Substitutions in a minibinder against L-threonylcarbamoyladenylate synthase

An isoleucine in the last strand of L-threonylcarbamoyladenylate synthase from Bacteroidota distinguishes the site studied here, facing both a strand and a helix of a 93-residue minibinder. All structures and outcomes below were computed, and none came from an assay.

Target sequence: MKEQLDKALDILRSGGVILHRPDTIWGLSCDATSPEAVQKIDAIKARETGKSYIILVDSDAMMERYVEAVPEVAYDLIDAAVDPLTIIYPHGKGLASGVCAEDGSIGIRIVQDPLTRQLVQRLKHPIISTSANISGQGSPQHLDEIASSIKESVEGIIERNDRPAQSKASAIIKLALNGEVQIIRS

Starting binder: QEEELVIRIRVEAPLGPDGTALLNELREFERRIKTIVPRAIVEIEITDADGREPESEEERERFRSDRRLVRQVLRFALRRAVRHREEAERRRR

The predicted pose of the binder on its target:
Amino acid sequence: MKEQLDKALDILRSGGVILHRPDTIWGLSCDATSPEAVQKIDAIKARETGKSYIILVDSDAMMERYVEAVPEVAYDLIDAAVDPLTIIYPHGKGLASGVCAEDGSIGIRIVQDPLTRQLVQRLKHPIISTSANISGQGSPQHLDEIASSIKESVEGIIERNDRPAQSKASAIIKLALNGEVQIIRS
Amino acid sequence: QEEELVIRIRVEAPLGPDGTALLNELREFERRIKTIVPRAIVEIEITDADGREPESEEERERFRSDRRLVRQVLRFALRRAVRHREEAERRRR
């Protein structure tokens, strides 16, 4: 695992894209502050317009660097979360072009998986996390379900053998400036 | 100038057949907020209230998880109302 983590880190620092499994399902990741890397993911995903990517951060402190204003309810939700939770904040900042949605919003998840958290900590930047599929197709559960075109497009495939695959996607809550809380199915 | 308490909750996730109990909890929640902060603005919208059955065990678990999340949001909104009232009382002293 240490060798896989070091490999992933080198790729991310170089503006590359990795295929890995964080605390949810198999996904594509890159440094969310790297325009070069984000463009690579855009090309792979044939991305739908209007939606943000989700970024992974290691802590509240890291999250705060990439959001203009954090509603107090966000901290309560983060503290109470048992399952993976993504919060969509109204205005992101400090991220590469194309990471936030057209309306400026940004989905952020604080990673609880120790290996992925360590990766983000050592990178010192948030990473994009998006499903390892062509946009509009189903989300893969296993590495062999991922299209060969995707596997061939990434700079590295980071394998884990420390736990079985999990299919559970993150729950999503959107917070608006007007105080609205939207519970959105993942 | 006193800050107005505004609580807006929009549930877009299907809630499944057990969602009827949650709808009753949402109606009671509005009454509880208004008791604590009578001038609060409370707006709750549910886009899928028909209670359809899940088509798989995976979907059933997602419905359950989403209902749990809604209840957490309600619990934290009640805390906001209590804190809002306590702040207003402190300012009047």

That isoleucine was target Ile183. Binder Arg8, Arg10 and Glu12 formed backbone hydrogen bonds along the target strand carrying it and Val181. On the binder's second helix, Val70 met target Ile183, Leu69 met target Leu85 and Ile173, and Phe76 met target Asp76, Leu77 and Ala80. Each design introduced binder substitutions into the best design so far, called the template, and was compared with it.

1. I9A+D66L+V70L in the binder weakened predicted binding. Ile9 had grazed target Val181 and Ile183, Asp66 had grazed target Arg185, and Val70 had rested against target Ile183. The variant could not be placed reliably, so its contacts offered no explanation.

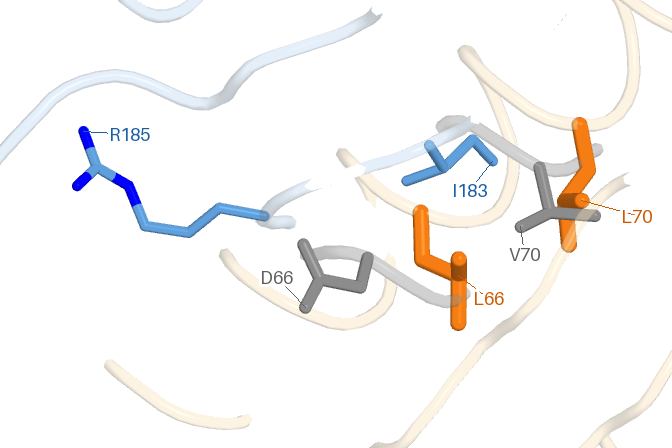
D66L and V70L near target Ile183 and Arg185, with old side chains gray, new ones orange and target residues blue. Each close-up shows one of several predicted models, with close polar atoms joined by dashes; the text goes by what most predictions agree on, which may be fewer bonds.

2. The E58K+R83Q variant's engagement with the target likely faded. Binder Glu58 had only brushed target Ser167, and Arg83 had no stable partner. The new binding arrangement was uncertain, and such marginal contacts did not explain the decline.

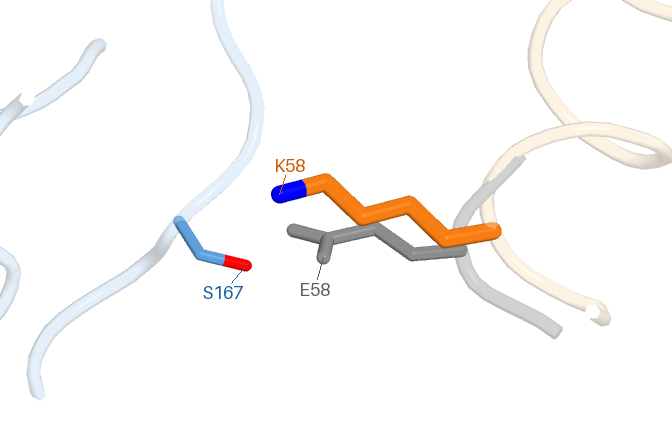
E58K near target Ser167, with the variant laid onto the template's pose.

3. S65M+D66E+Q72Y was expected to bind about as tightly as the template. Binder Met65 and Glu66 touched the target lightly, like their predecessors, while Tyr72 lost glutamine's faint contact with target Ala80. Binder Glu12 gave up its hydrogen bond to target Gln182 but reached Ile184, so gains and losses may have cancelled. The starting design remained the template.

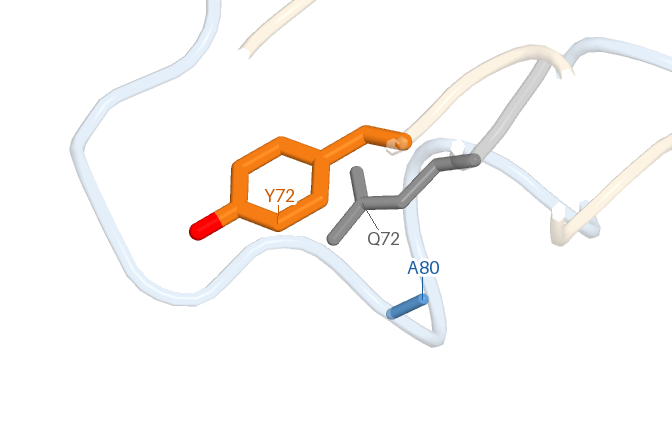
Q72Y near target Ala80.

4. Q72A+F76Y strengthened predicted binding, and both substitutions were carried forward. Binder Phe76 had lain against target Asp76, Leu77 and Ala80, whereas Tyr76 lay further along that helix, against Glu72, Val73 and Asp76. Binder Ala72 skimmed the patch the phenylalanine had occupied. A hydroxyl-bearing ring plausibly suited the acidic surroundings, although the two contributions could not be separated.

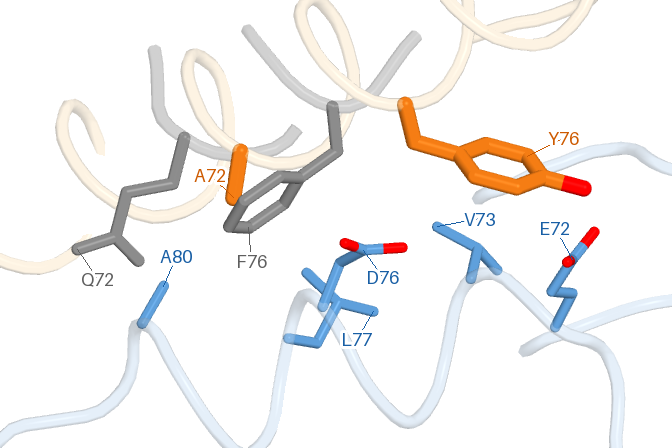
F76Y and Q72A beside target Glu72, Val73, Asp76, Leu77 and Ala80.

5. With R62K+D66N+L69I, engagement likely declined. Binder position 62 moved away from target Arg185, and Asn66 lacked the salt bridge that Asp66 made to that arginine in this template. Binder Leu69 had nestled among target Leu77, Ala81, Leu85 and Ile173; Ile69 kept only Ile173 and added Ile183. Branching nearer the backbone may have fitted this hydrophobic hollow less well.

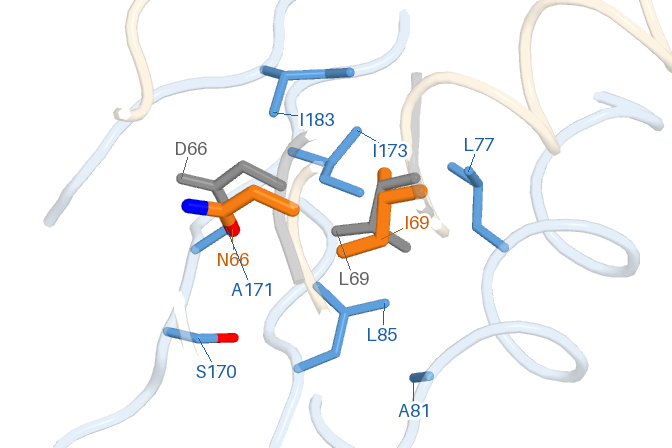
L69I and D66N among target Leu77, Ala81, Leu85, Ala171, Ile173 and Ile183.

6. One would have expected R8M+E12V+R62D to bind far more weakly than the template. Binder Met8 preserved arginine's contacts with target Glu180 and Val181, and Asp62 hydrogen-bonded to target Arg185 through a backbone group. Binder Val12, however, lost both the hydrogen bond to target Gln182 and the backbone pairing with Ile183, suggesting that the paired strands had frayed at this end.

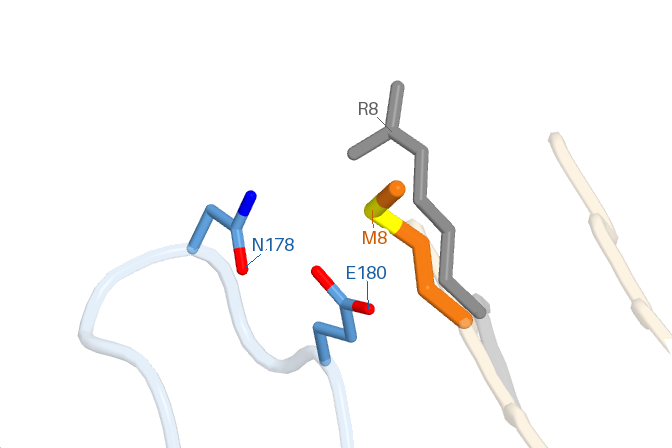
R8M near target Asn178 and Glu180.

7. F63Y+D66L+R93Q improved predicted binding and became the template. Binder Tyr63 leaned on target Arg185, where phenylalanine had made no lasting contact, and Ser65 gained a hydrogen bond to target Asp83. Binder Leu66 traded the salt bridge with target Arg185 for a light touch on Ile183, while position 93 stayed clear of the target. D66L had also appeared in design 1, so its effect probably depended on its companions or background.

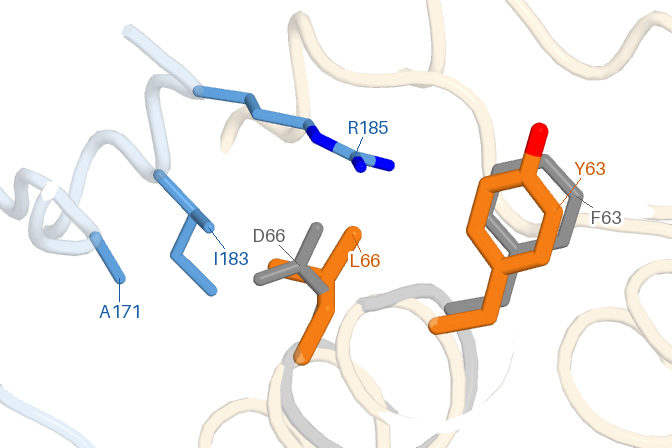
D66L and F63Y near target Ala171, Ile183 and Arg185.

8. Engagement of the E59D+A72M+R79G variant likely fell sharply. Binder position 59 remained outside the interface. Gly79 removed the salt bridge from binder Arg79 to target Asp76, and glycine also tends to destabilize helices. Binder Met72 pressed against target Leu77 and Ala80 while Leu69 lost target Leu77, Ala81 and Leu85, as though the longer side chain had displaced its neighbour.

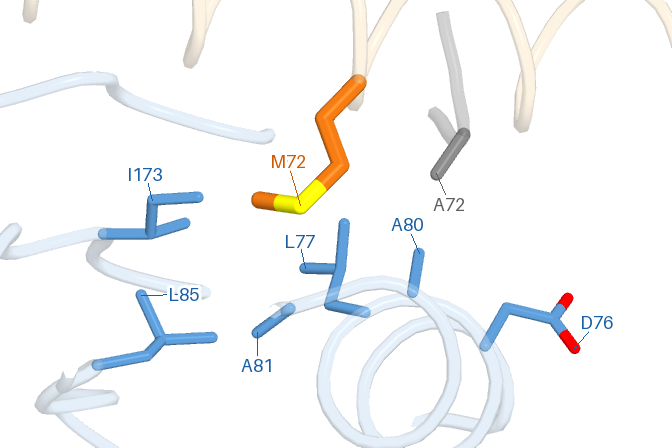
A72M near target Asp76, Leu77, Ala80, Ala81, Leu85 and Ile173.

9. S65Q+A72K was expected to bind much less tightly than the template. Binder Gln65 still touched target Asp83 but lacked serine's hydrogen bond. Binder Lys72 settled against target Ala80, and Leu69 again withdrew from target Leu77 and Ala81. This repetition suggested that, in this template, bulk at position 72 came at the expense of the leucine's fit.

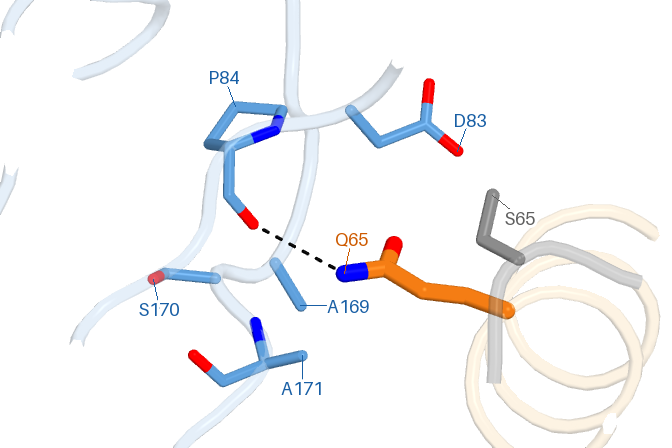
S65Q near target Asp83, Pro84, Ala169, Ser170 and Ala171.

10. R62N+R79E greatly weakened predicted binding. Binder Asn62 lay against target Lys168, ending the proximity of like charges between Arg62 and target Arg185. Binder Glu79, however, replaced the salt bridge to target Asp76 with two neighbouring negative charges, and Leu69 lost target Leu77. The charge reversal was a plausible cause, though it was not tested alone.

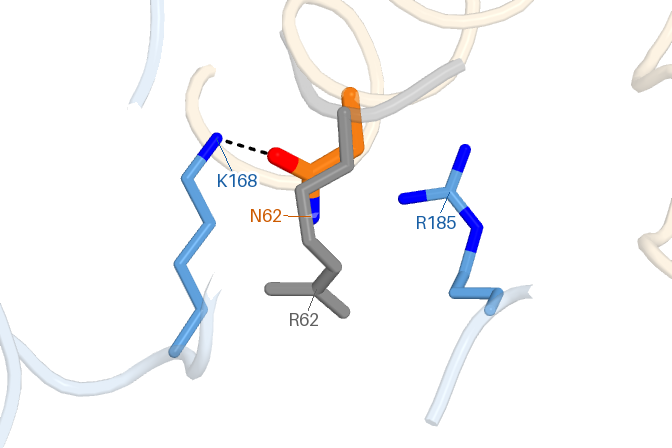
R62N near target Lys168 and Arg185.

11. The R10Q+R79H variant's engagement likely dropped steeply. Binder Gln10 retained the backbone bonds to target Val181 and Ile183 and added a hydrogen bond to Gln182. Binder His79, shorter than arginine and mostly uncharged, no longer held target Asp76. The lost salt bridge was the more visible defect, but removing the charge at position 10 may also have mattered.

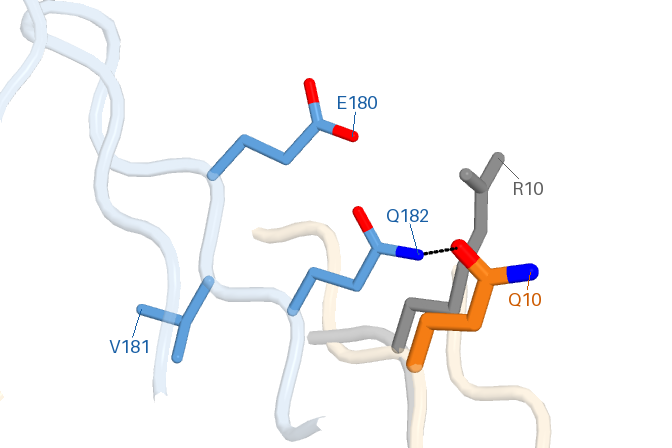
R10Q beside target Glu180, Val181 and Gln182.

12. One would have expected far weaker binding from L66Q+R79Y than from the template. Polar Gln66 in the binder lost leucine's light contact with target Ile183, while Tyr79 merely skimmed target Glu72 instead of pairing with Asp76. Binder Ala13 also left target Arg185, and Ser65 lost its bond to target Asp83. An aromatic ring apparently could not stand in for the positive charge.

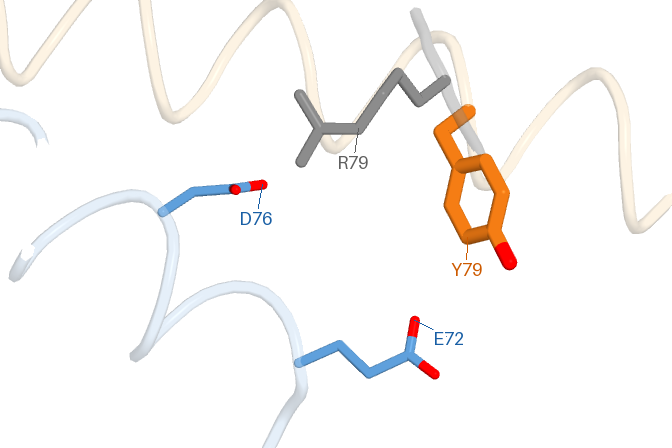
R79Y near target Glu72 and Asp76.

13. R10V+R68H reduced predicted binding. Binder Val10 kept the strand pairing and the contact with target Gln182, and Arg8 gained a salt bridge to target Glu180. Binder Arg68 had hydrogen-bonded to the backbone of target Ala80 and rested on Val82, whereas His68 only grazed that valine. Binder Leu69 also lost target Leu77, so the shorter histidine may have loosened the helix's seating.

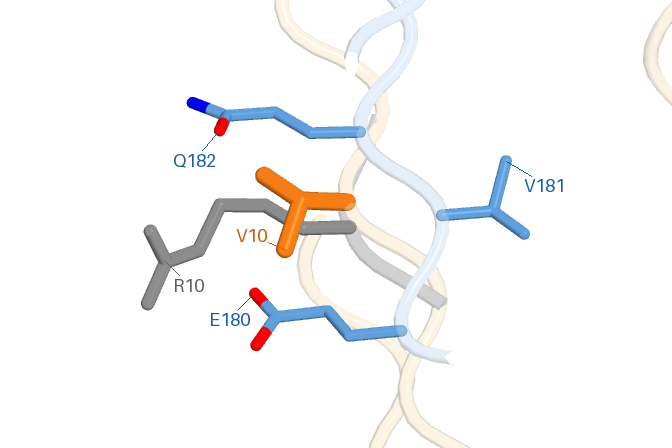
R10V beside target Glu180, Val181 and Gln182.

14. With E12D+R60L, engagement likely intensified, and this design became the template. Binder Asp12 kept the hydrogen bond to target Gln182 and the backbone bond to Ile183, using a shorter, less flexible side chain. Binder position 60 had no persistent target contact as either residue, but Leu66 now sat firmly against target Ile183. Either substitution might have encouraged this closer fit.

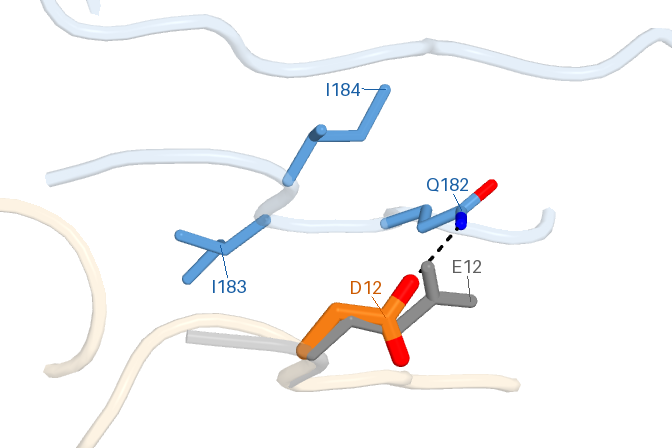
E12D beside target Gln182, Ile183 and Ile184.

15. A13L+V73A was expected to bind more weakly than the template. Binder Ala13 had fitted against target Arg185 and Ser186, but the larger Leu13 lost both. Shrinking binder Val73 to alanine left only glancing contact with target Leu77 and Val181, and binder Leu66 and Leu69 also lost hydrophobic partners. New polar bonds along the binder's strand and loop apparently did not compensate.

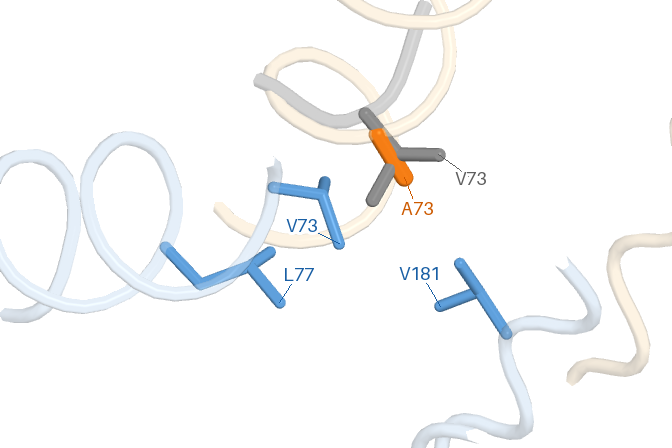
Binder V73A facing target Val73, Leu77 and Val181.

16. R8F+R10E+V70W severely weakened predicted binding, and no trustworthy arrangement of the complex emerged. The substitutions removed two binder arginines from the strand near target Glu180, added a negative charge, and put a large ring where binder Val70 had met target Ile183. Repulsion and crowding were both conceivable, but neither could be confirmed.

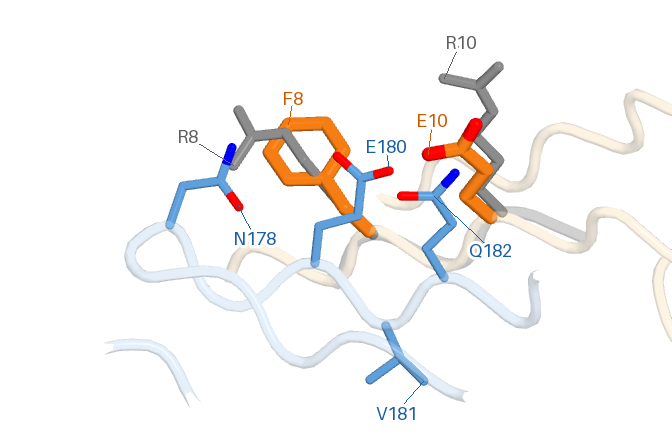
R10E and R8F near target Asn178, Glu180, Val181 and Gln182, with the variant laid onto the template's pose.

17. The D12E+R62E variant's engagement likely diminished. Binder Glu12 made the same hydrogen bonds as aspartate, while Glu62 exchanged arginine's contact with target Ser186 for a salt bridge to Arg185. Binder Tyr76 also gained a hydrogen bond to target Glu72. These seemingly favorable contacts left the decline unexplained.

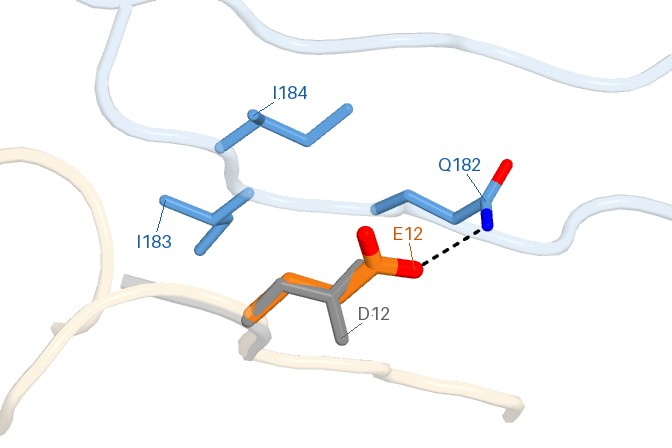
D12E beside target Gln182, Ile183 and Ile184.

18. One would have expected R10Y+R68L+A72L to bind far less tightly than the template. Binder Tyr10 preserved the strand pairing and reached target Glu180, but Leu68 abandoned target Val82, and Leu72 pushed against target Leu77. Binder Asp12 lost its bond to target Gln182, and Leu66 left target Ile183. The new hydrophobic side chains may have shifted the binder out of its earlier fit.

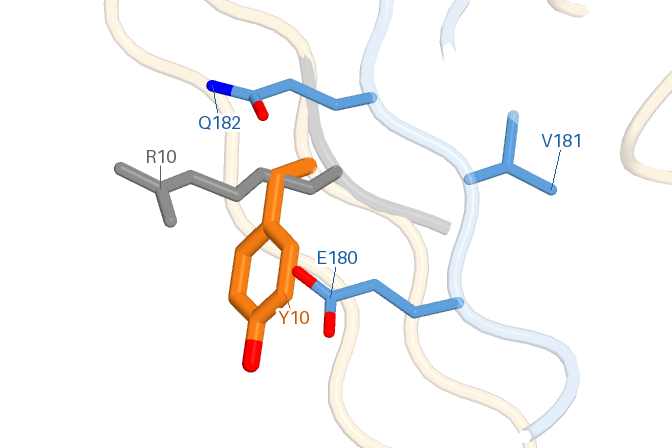
R10Y beside target Glu180, Val181 and Gln182.

Design 14 was the best overall, carrying E12D+R60L+F63Y+D66L+Q72A+F76Y+R93Q. Its interface was modelled with confidence, and its predicted binding was far stronger than that of the starting design.

Final binder: QEEELVIRIRVDAPLGPDGTALLNELREFERRIKTIVPRAIVEIEITDADGREPESEEELERYRSLRRLVRAVLRYALRRAVRHREEAERRRQ

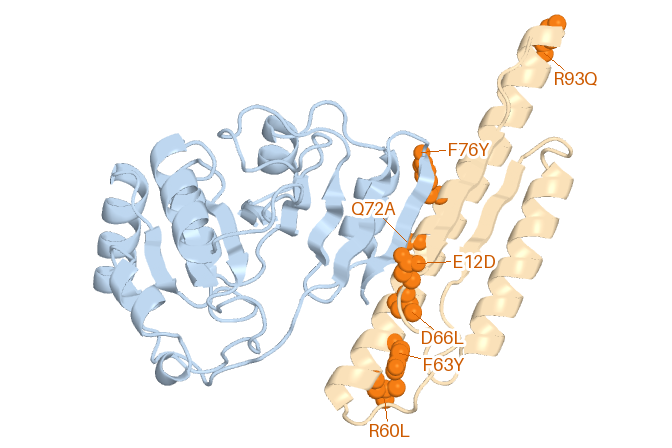
The final complex, with the target pale blue, the binder pale orange and side chains that differ from the start as orange spheres.

The predictions favored a binder that paired its backbone with target Val181 and Ile183 through positions 8, 10 and 12, with arginines at the first two, an aspartate hydrogen-bonding to target Gln182 at the third, and a small Ala13 following. On the binder helix, they favored moderately sized aliphatic side chains: Leu66 and Val70 against target Ile183, Leu69 among target Leu77, Leu85 and Ile173, and Val73 against target Leu77 and Val181. Around this core, they favored a compact Ala72 beside Tyr76, a short hydrogen-bonding Ser65 at target Asp83, a long Arg68 at target Val82, and positive Arg79 and Arg83 opposite target Asp76 and Glu72.

Every design that replaced binder Arg79 was predicted to bind far more weakly, making its loss the clearest thing to avoid. The predictions also disfavored replacing binder Arg10 or Arg62, enlarging Val70, or adding bulk at position 72 once Ala72 and Tyr76 were in place. Because substitutions always came in groups, these preferences remained inferences about each position.